# Mutational analysis of a minibinder against a DUF4864 domain-containing protein

Target, a DUF4864 domain-containing protein from Rhodobacterales: MRLIPALLLTLTLALPRPVWAEPEAVKQVIRDQIAAFQVDDFTTAFGYATDKIQGLFGTPQNFGQMVQRGYPMVWRPTALTFLSTKDHPGGVVQSIEVQDRKGRRYVLDYLVLDTDAGWRIDGVFLRPPSDVGV

Starting design, a 91-residue minibinder: QEKIELNEETREILVSILAQLAFNLLTGFINDEKKKAYKERLKEYEELDVFKDFKEVYKEIMNYDEEDESEEDKKKLFEKYYEELKEIKNQ

Folding the sequences together gives this model.
């Protein structure tokens, strides 16, 4: 009996493997929206939001102004790292870390839903500073 | 002059926090833990004189009741809060 596949499988299982509920499409939607923010393409960035979010803001211009004032760390980040992915009804919550131009780090939770039009962002929560209890 | 710059920076911070809170409340990406986090962030500002300008809009946002709100009504409410925040900042 040749067991070469068992040793090879063990080595491949030692590599980081994506969690089944952590699709690359979710990360790509977040990357693409932030890339659009980097060049002030709020029309494209608006298109990555769900119909609910789009309805709340009405126009890409209103959306862009809110991002600039409410979430400036995702408007022009200098670094982006994907953290945990957690299941959520209808989609996932994808945590990210971003860095701003001053080197400050922020952790945000992105609610991303699997809609008929594809994966879309339905919520964003900026976590309090990393030092819990401060 | 330096006091004026600190006041404007604090106004921008308060606009950001309250805009985030309104957004999370109106989109429904909110729970008791997130509400507590916003209250804790705002706690250090509540004693400042500059906070008095934001007190009314903060009360309005925190008193938001999702019951009976259509999607069109949520849009109007968000526009109202956001315009109030812009008006306060420009003062």
């Amino acid at each position: 009996m040749r067991l070469i596949p068992a040793l090879l499988l063990t080595l491949t299982l030692a590599l980081p493997r994506p969690v089944w509920a952590e699709p690359e499409a979710v990360k790509q939607v977040i990357r693409d929206q932030i890339a659009a923010f980097q060049v002030d393409d709020f029309t494209t960035a608006f298109g990555y939001a769900t119909d609910k979010i789009q309805g709340l803001f009405g126009t890409p211009q209103n959306f862009g102004q809110m991002v600039q004032r409410g979430y400036p760390m995702v408007w022009r980040p200098t670094a982006l790292t994907f953290l945990s992915t957690k299941d959520h009804p209808g989609g996932v919550v994808q945590s990210i870390e971003v860095q701003d131009r001053k080197g400050r780090r922020y952790v945000l939770d992105y609610l991303v839903l699997d809609t008929d039009a594809g994966w879309r962002i339905d919520g964003v929560f900026l976590r309090p500073p990393s030092d819990v209890g401060v | 002059q330096e006091k004026i710059e600190l006041n404007e920076e604090t106004r921008e911070i308060l606009v950001s926090i309250l805009a985030q809170l309104a957004f999370n409340l109106l989109t429904g990406f909110i729970n008791d833990e997130k509400k507590k986090a916003y209250k804790e962030r705002l706690k250090e500002y509540e004693e400042l004189d500059v906070f008095k300008d934001f007190k009314e809009v903060y009360k309005e946002i925190m008193n938001y009741d999702e019951e009976d709100e259509s999607e069109e009504d949520k849009k109007k409410l968000f526009e109202k809060y956001y315009e109030e925040l812009k008006e306060i900042k420009n003062q």

The target site combined a helical face (I53, L56, F57, M66), a loop (G70, Y71) and strands carrying D109, L111 and G123 to L126. It was largely hydrophobic, although the target's K52 and R69 added positive charge. The starting binder met it with helices 1, 2 and 4 and the loop residue F29.

All structures and binding outcomes here were computed, and none was measured experimentally. Each step mutated the template, the best design up to that point. Mutations always refer to the binder.

## 1. A19Y/Y38I

A19, in helix 1, only grazed target M66, while Y38, in helix 2, rested on target F125. The predicted effect of A19Y/Y38I was favorable for binding, and the variant became the template.

Y19 packed against target M66 and G70, and I38 kept the F125 contact. Binder N24 gained a hydrogen bond to the target's V124 backbone, and binder Y82 one to Q65. The added ring probably filled empty space, although neither mutation was tested alone.

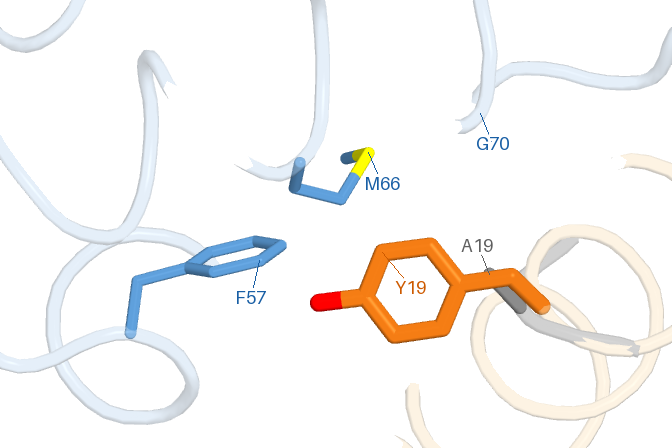
A19Y beside target F57, M66 and G70, with the old side chain gray, the new one orange and target residues blue. These views use one predicted model apiece and draw its polar contacts as dashes; the description keeps to bonds found in a majority of the models.

## 2. K34R/R41Q

In helix 2, K34 lay against target F125 and R41 against target P129. In silico, the variant's affinity declined sharply relative to the template.

R34 had no stable partner, and Q41 moved to target P128. The binder shifted, gaining a salt bridge from its E12 to target R104 but losing contacts made by its S16, F23 and F29. The rearrangement apparently cost more than it returned.

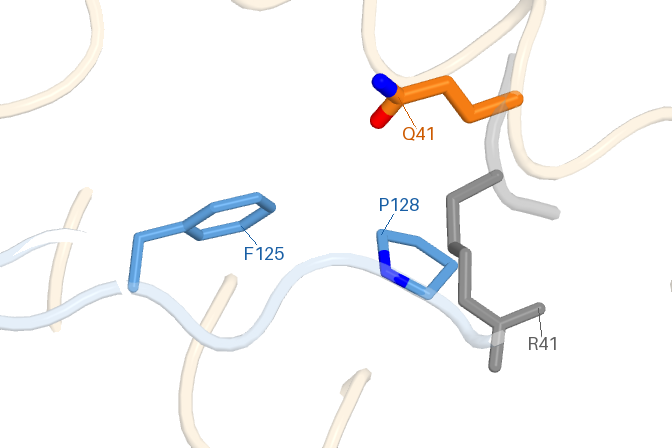
R41Q near target F125 and P128, with the old binder superposed on the new pose.

## 3. S16A/I61M

S16, in helix 1, hydrogen-bonded to the target's G70 backbone; I61, in helix 3, made no lasting target contact. As far as predicted binding went, S16A/I61M was beneficial and was carried forward.

A16 only brushed target R69 and G70, M61 stayed off the interface, and binder Y19 and F23 lost some packing. The contacts did not explain the gain.

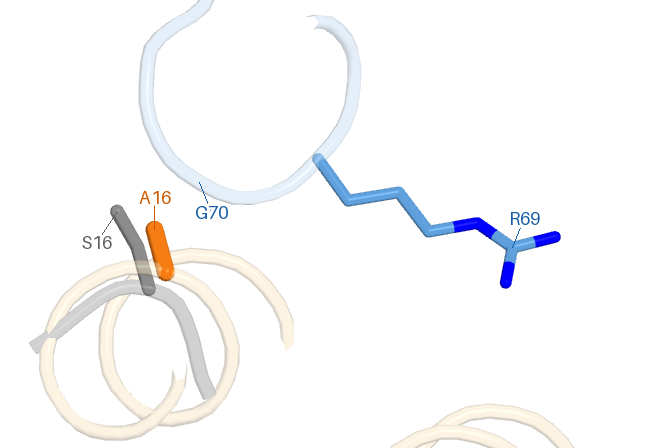
S16A beside target R69 and G70.

## 4. N24H/F78R/Y82F

N24, in helix 1, bonded to the target's V124 backbone. In helix 4, F78 covered target L56 and F57, and Y82 hydrogen-bonded to target Q65 and R69. Modelled affinity was greatly diminished versus the template.

H24 kept its bond, and F82 traded hydrogen bonds for packing on target F57. R78 reached target N62 and the L56 and F57 backbone. Placing a charge on this hydrophobic patch was a plausible cost, though it was not isolated.

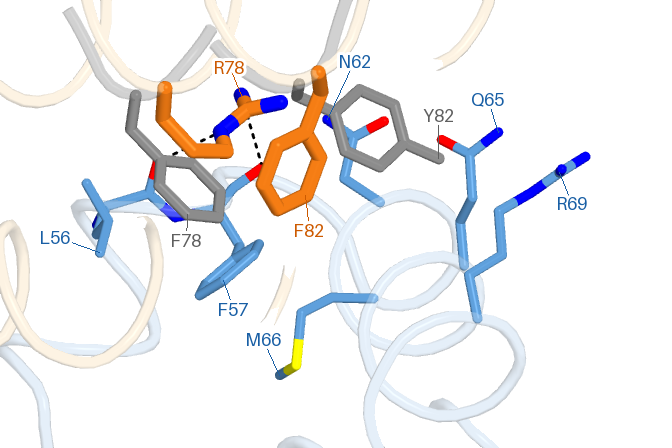
F78R and Y82F among target L56, F57, N62, Q65, M66 and R69.

## 5. T27Y/K74Y

T27, ending helix 1, made a backbone hydrogen bond to target K52, and K74, in helix 4, skimmed target L56. The computed effect was strongly unfavorable for binding.

The variant could not be placed reliably, so its contacts were unknown. A tyrosine may have been too bulky at position 27, but K74Y could also have contributed.

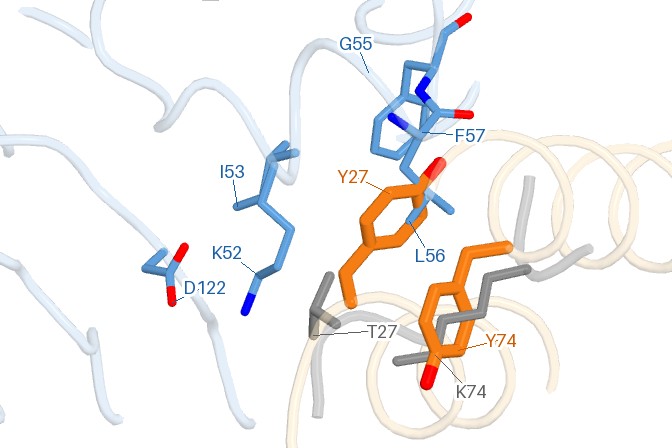
T27Y and K74Y near target K52, I53 and L56, with the variant superposed on the earlier pose.

## 6. K34Y/K75G

K34 contacted target F125, while K75, in helix 4, lightly touched target G55 and L56. In silico, affinity was on par with the template, which was kept.

Y34 retained target F125 and hydrogen-bonded to target D109, and G75 still grazed L56. Binder F23 and L26 lost some packing, so gains and losses may have cancelled.

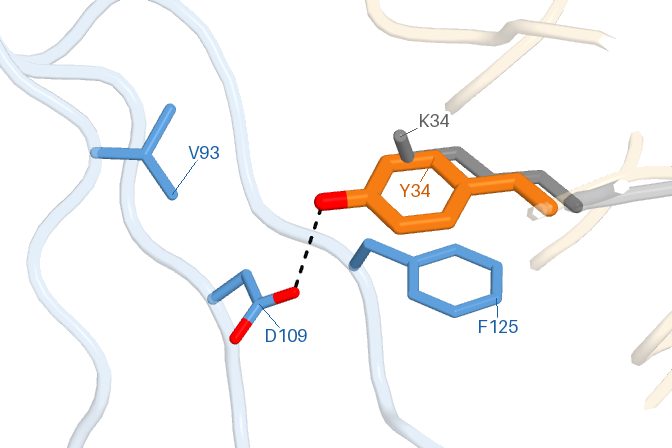
K34Y beside target V93, D109 and F125.

## 7. Y19F/L26D/K75V

Y19 lay against target R69 and G70, L26 in helix 1 covered target L56, and K75 brushed target G55 and L56. For predicted binding, the combination was highly detrimental.

No dependable pose emerged. L26D was a likely cause, since a carboxylate is a poor partner for leucine, but the three mutations were not separated.

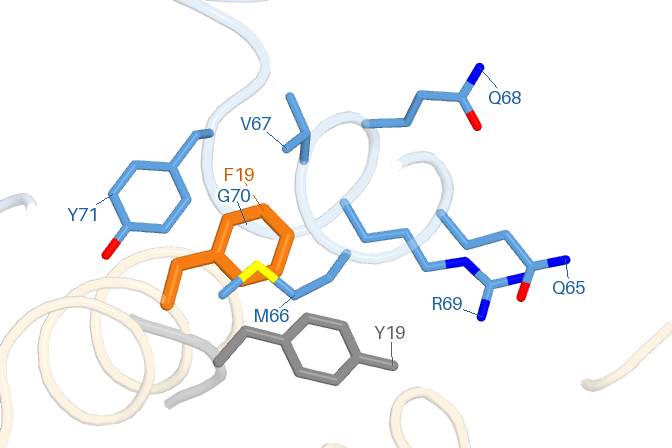
Y19F near target M66, R69, G70 and Y71, with the variant superposed on the earlier pose.

## 8. Y19E/F23I

Y19 contacted target R69 and G70. One helical turn along, F23 sat among target I53, F57, M66, Y71, G123 and V124. Predicted affinity was diminished versus the template.

I23 reached only target I53 and F57, and E19 lay against nonpolar target F57 and M66. The pose shifted, and binder Q20 and N24 lost their bonds to the target backbone. An underfilled pocket and a misplaced charge probably both mattered.

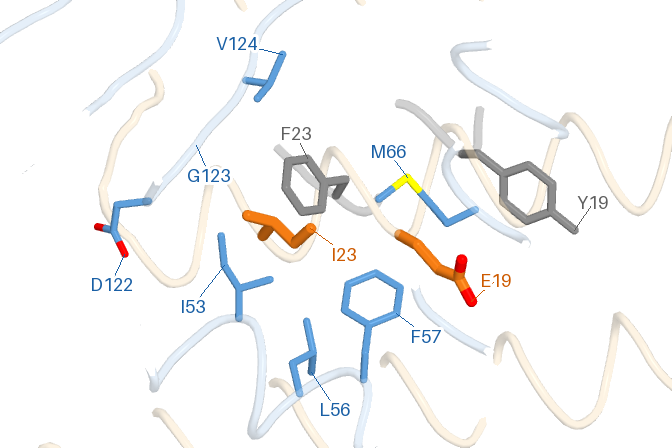
F23I and Y19E among target I53, F57, M66 and V124.

## 9. I38F/L48D/F78L

I38 touched target F125, the loop residue L48 had no regular target partner, and F78 covered target L56 and F57. The modelled effect was favorable for binding, and this variant became the template.

F38 and L78 kept the same partners, and D48 remained off the interface. Binder Y19, Q20 and Y82 gained packing on target M66, G70 and F57, respectively, while Y82 lost its bond to Q65. The smaller leucine may have let its neighbors settle closer, but no single mutation could be credited.

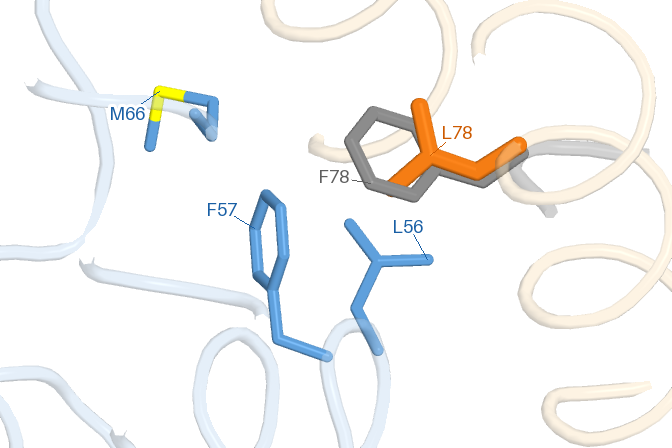
F78L beside target L56, F57 and M66.

## 10. A16T/F23V/R41I

A16 grazed target R69 and G70, F23 filled the pocket between the target's helices and strands, and R41 rested on target P128. In silico, affinity fell far below that of the template.

T16 packed against target G70, but V23 scarcely reached the pocket walls and I41 only skimmed target P129. Binder L26 and Y82 also lost hydrophobic contacts. Valine was probably too small to replace the ring.

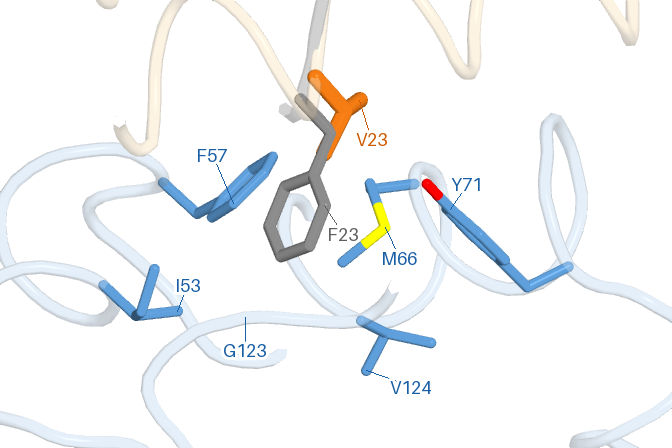
F23V among target I53, F57, M66, Y71, G123 and V124.

## 11. F29E/L78I

F29 lay across target D109, L111, G123, V124 and F125, and L78 contacted target L56 and F57. As far as computed binding went, F29E/L78I was severely detrimental.

The complex had no trustworthy pose. Glutamate would remove an aromatic contact and bring negative charge near target D109, making F29E the likelier cause, though L78I was not tested alone.

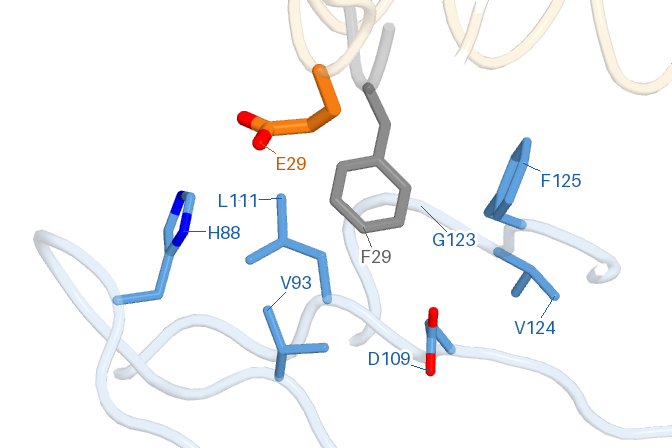
F29E with target D109, L111, V124 and F125.

## 12. K34R/E67D

K34 leaned on target F125, and the loop residue E67 made no persistent target contact. Predicted affinity was retained, and the template stayed.

R34 still packed against target F125, presumably because arginine, like lysine, has an aliphatic stem. D67 remained uninvolved. This cast suspicion on R41Q in step 2, although the template had since changed.

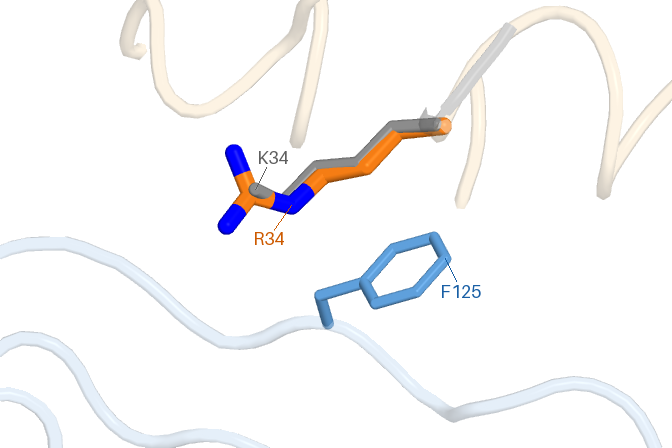
K34R beside target F125.

## 13. K34Q/K86I

K34 contacted target F125, while K86, in helix 4, lay against target R69 despite their like charges. The predicted effect was strongly unfavorable for binding.

Q34 hardly reached target F125, and I86 left the interface. Binder Y82 slipped from target F57 and M66 to R69, and binder Q20 lost target L126. The lost packing seemingly outweighed any relief from repulsion.

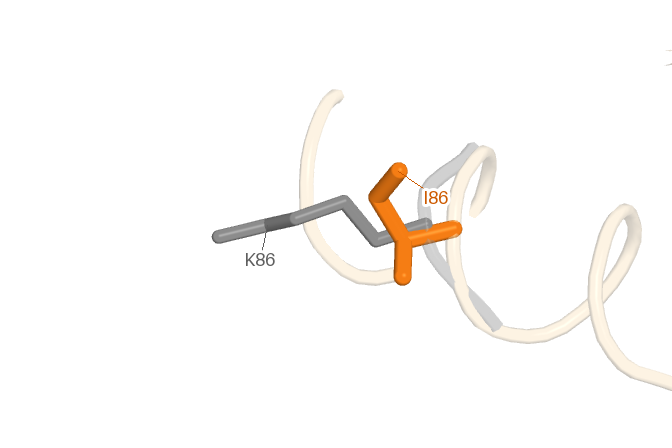
K86I with the old binder superposed on the new pose and no target residue near enough to draw.

## 14. N24Q/L26M

N24 hydrogen-bonded to the target's V124 backbone, and L26 covered target L56. In silico, the variant's affinity declined relative to the template.

M26 kept its contact, whereas Q24 lost the bond and lay against target F125. The extra methylene probably carried the amide out of position, although L26M may have shared the cost.

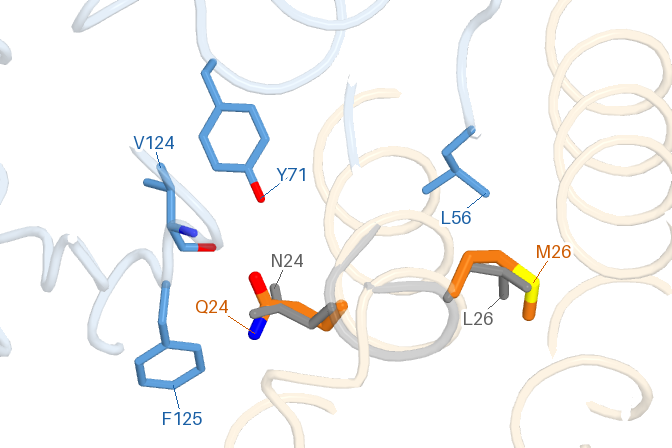
N24Q and L26M with target L56, Y71, V124 and F125.

## 15. L26V/K34V/F38D

L26 touched target L56, and both K34 and F38 rested on target F125. For modelled binding, the combination was highly detrimental.

Both valines kept their partners, but D38 made no stable contact, and binder K86 parted from target R69. Replacing a nonpolar neighbor of target F125 with a carboxylate was the likeliest, though unisolated, cause.

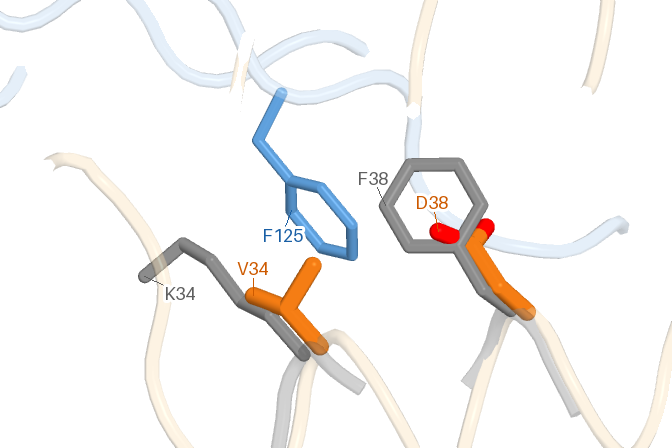
K34V and F38D beside target F125.

## 16. E5K/L78Y/Y82K

E5, in helix 1, lay outside the interface. L78 contacted target L56 and F57, and Y82 covered target F57 and M66. Computed affinity was retained, leaving the template unchanged.

Y78 took over target F57 and M66, binder K82 and E79 hydrogen-bonded to target N62, and K5 stayed clear. The new ring apparently compensated for the one removed.

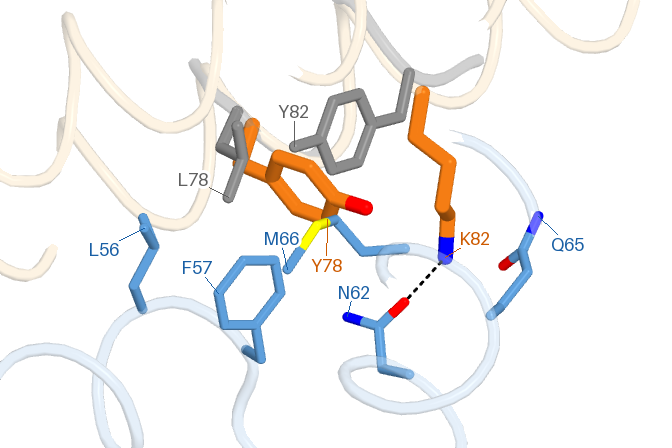
L78Y and Y82K among target L56, F57, N62, Q65 and M66.

## 17. L26V/L78K

L26 and L78 both contacted target L56, and L78 also reached target F57. The predicted effect was unfavorable for binding.

V26 only grazed target L56. K78 kept both contacts and bonded to the L56 backbone, while binder F23 lost target I53. Looser packing and a charge on the hydrophobic patch probably outweighed the new bond, echoing step 4.

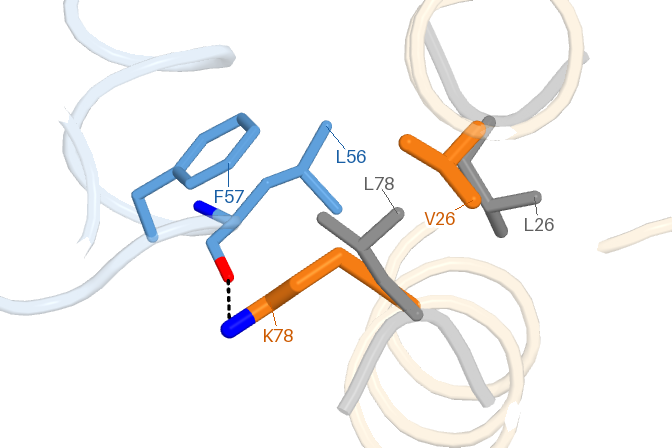
L78K and L26V beside target L56 and F57.

## 18. T27N/F29M/R41M

T27 engaged target K52 and I53, F29 covered the target's strands, and R41 touched target P128. In silico, affinity dropped steeply relative to the template.

The binder shifted, N27 and M41 had no lasting partners, and M29 merely brushed target D109 and F125. Flexible methionine was probably a poor substitute for the flat ring, although all three positions lost contacts.

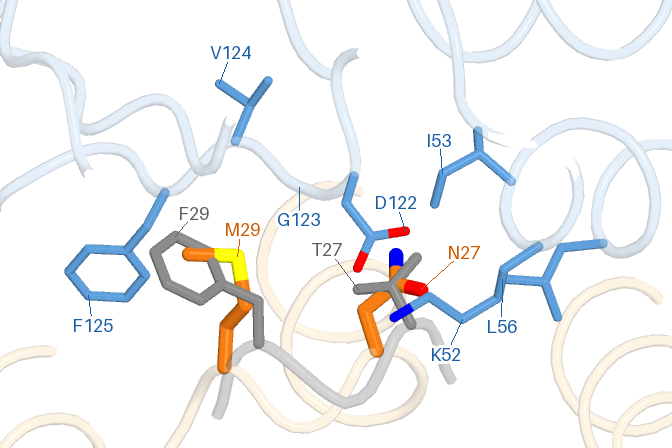
F29M and T27N near target K52, I53, G123, V124 and F125.

## 19. T27V/K86Y

T27 bonded through its backbone to target K52 and packed against target I53; K86 lay on target R69. As far as predicted binding went, T27V/K86Y was neutral, and the template was kept.

V27 preserved both interactions, suggesting that shape mattered more than the hydroxyl. Y86 contacted target R69 without the like charge, and binder N24 gained a bond to target Y71, with no evident net benefit.

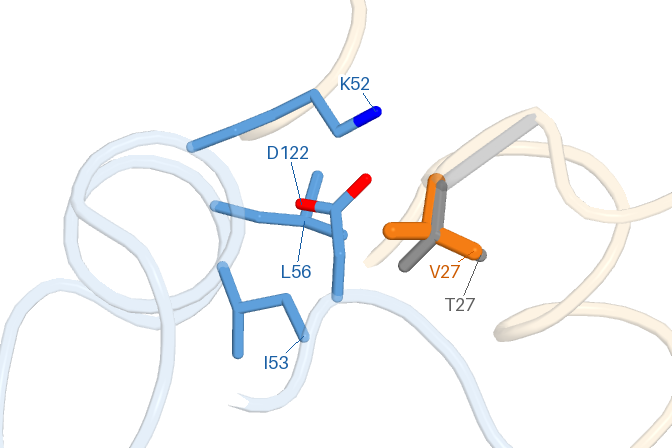
T27V beside target K52, I53, L56 and D122.

## The best design and the target's preferences

The best design came from step 9: QEKIELNEETREILVAILYQLAFNLLTGFINDEKKKAFKERLKEYEEDDVFKDFKEVYKEMMNYDEEDESEEDKKKLLEKYYEELKEIKNQ

It accumulated the mutations of steps 1, 3 and 9, for a net change of S16A/A19Y/Y38F/L48D/I61M/F78L. Its interface was modelled with confidence, and its predicted binding was far better than that of the starting design.

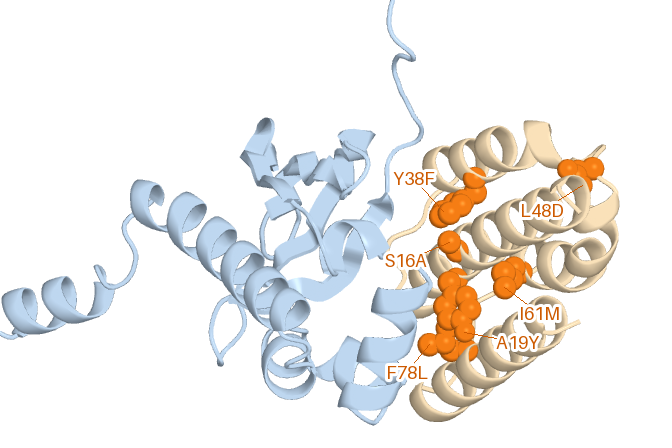
The final complex, with the target pale blue, the binder pale orange and side chains that differ from the start as orange spheres.

Because mutations came in groups, preferences at single positions remained inferences. The predictions favored two aromatic anchors on the binder: F23 in the pocket between the target's helices and strands, and F29 on the strands. Around them, they favored tyrosine at 19 against target M66 and R69, leucine at 26 and an uncharged hydrophobic residue at 78 over the target's L56/F57 patch, and a ring at 82 or 78 covering target F57 and M66.

In helix 2, the predictions favored a hydrophobic residue at 38 against target F125 and arginine at 41 near target P128, while position 34 tolerated lysine, arginine or tyrosine. They also favored keeping the bonds from binder Q20 and N24 to the target backbone, and a compact threonine or valine at 27.

The predictions disfavored variants with smaller or non-aromatic anchors, carboxylates at 19, 26, 29 or 38, or positive charge at 78. New hydrogen bonds and salt bridges generally did not rescue designs that had lost hydrophobic packing, and neither variant that removed the like charge beside target R69 improved predicted binding.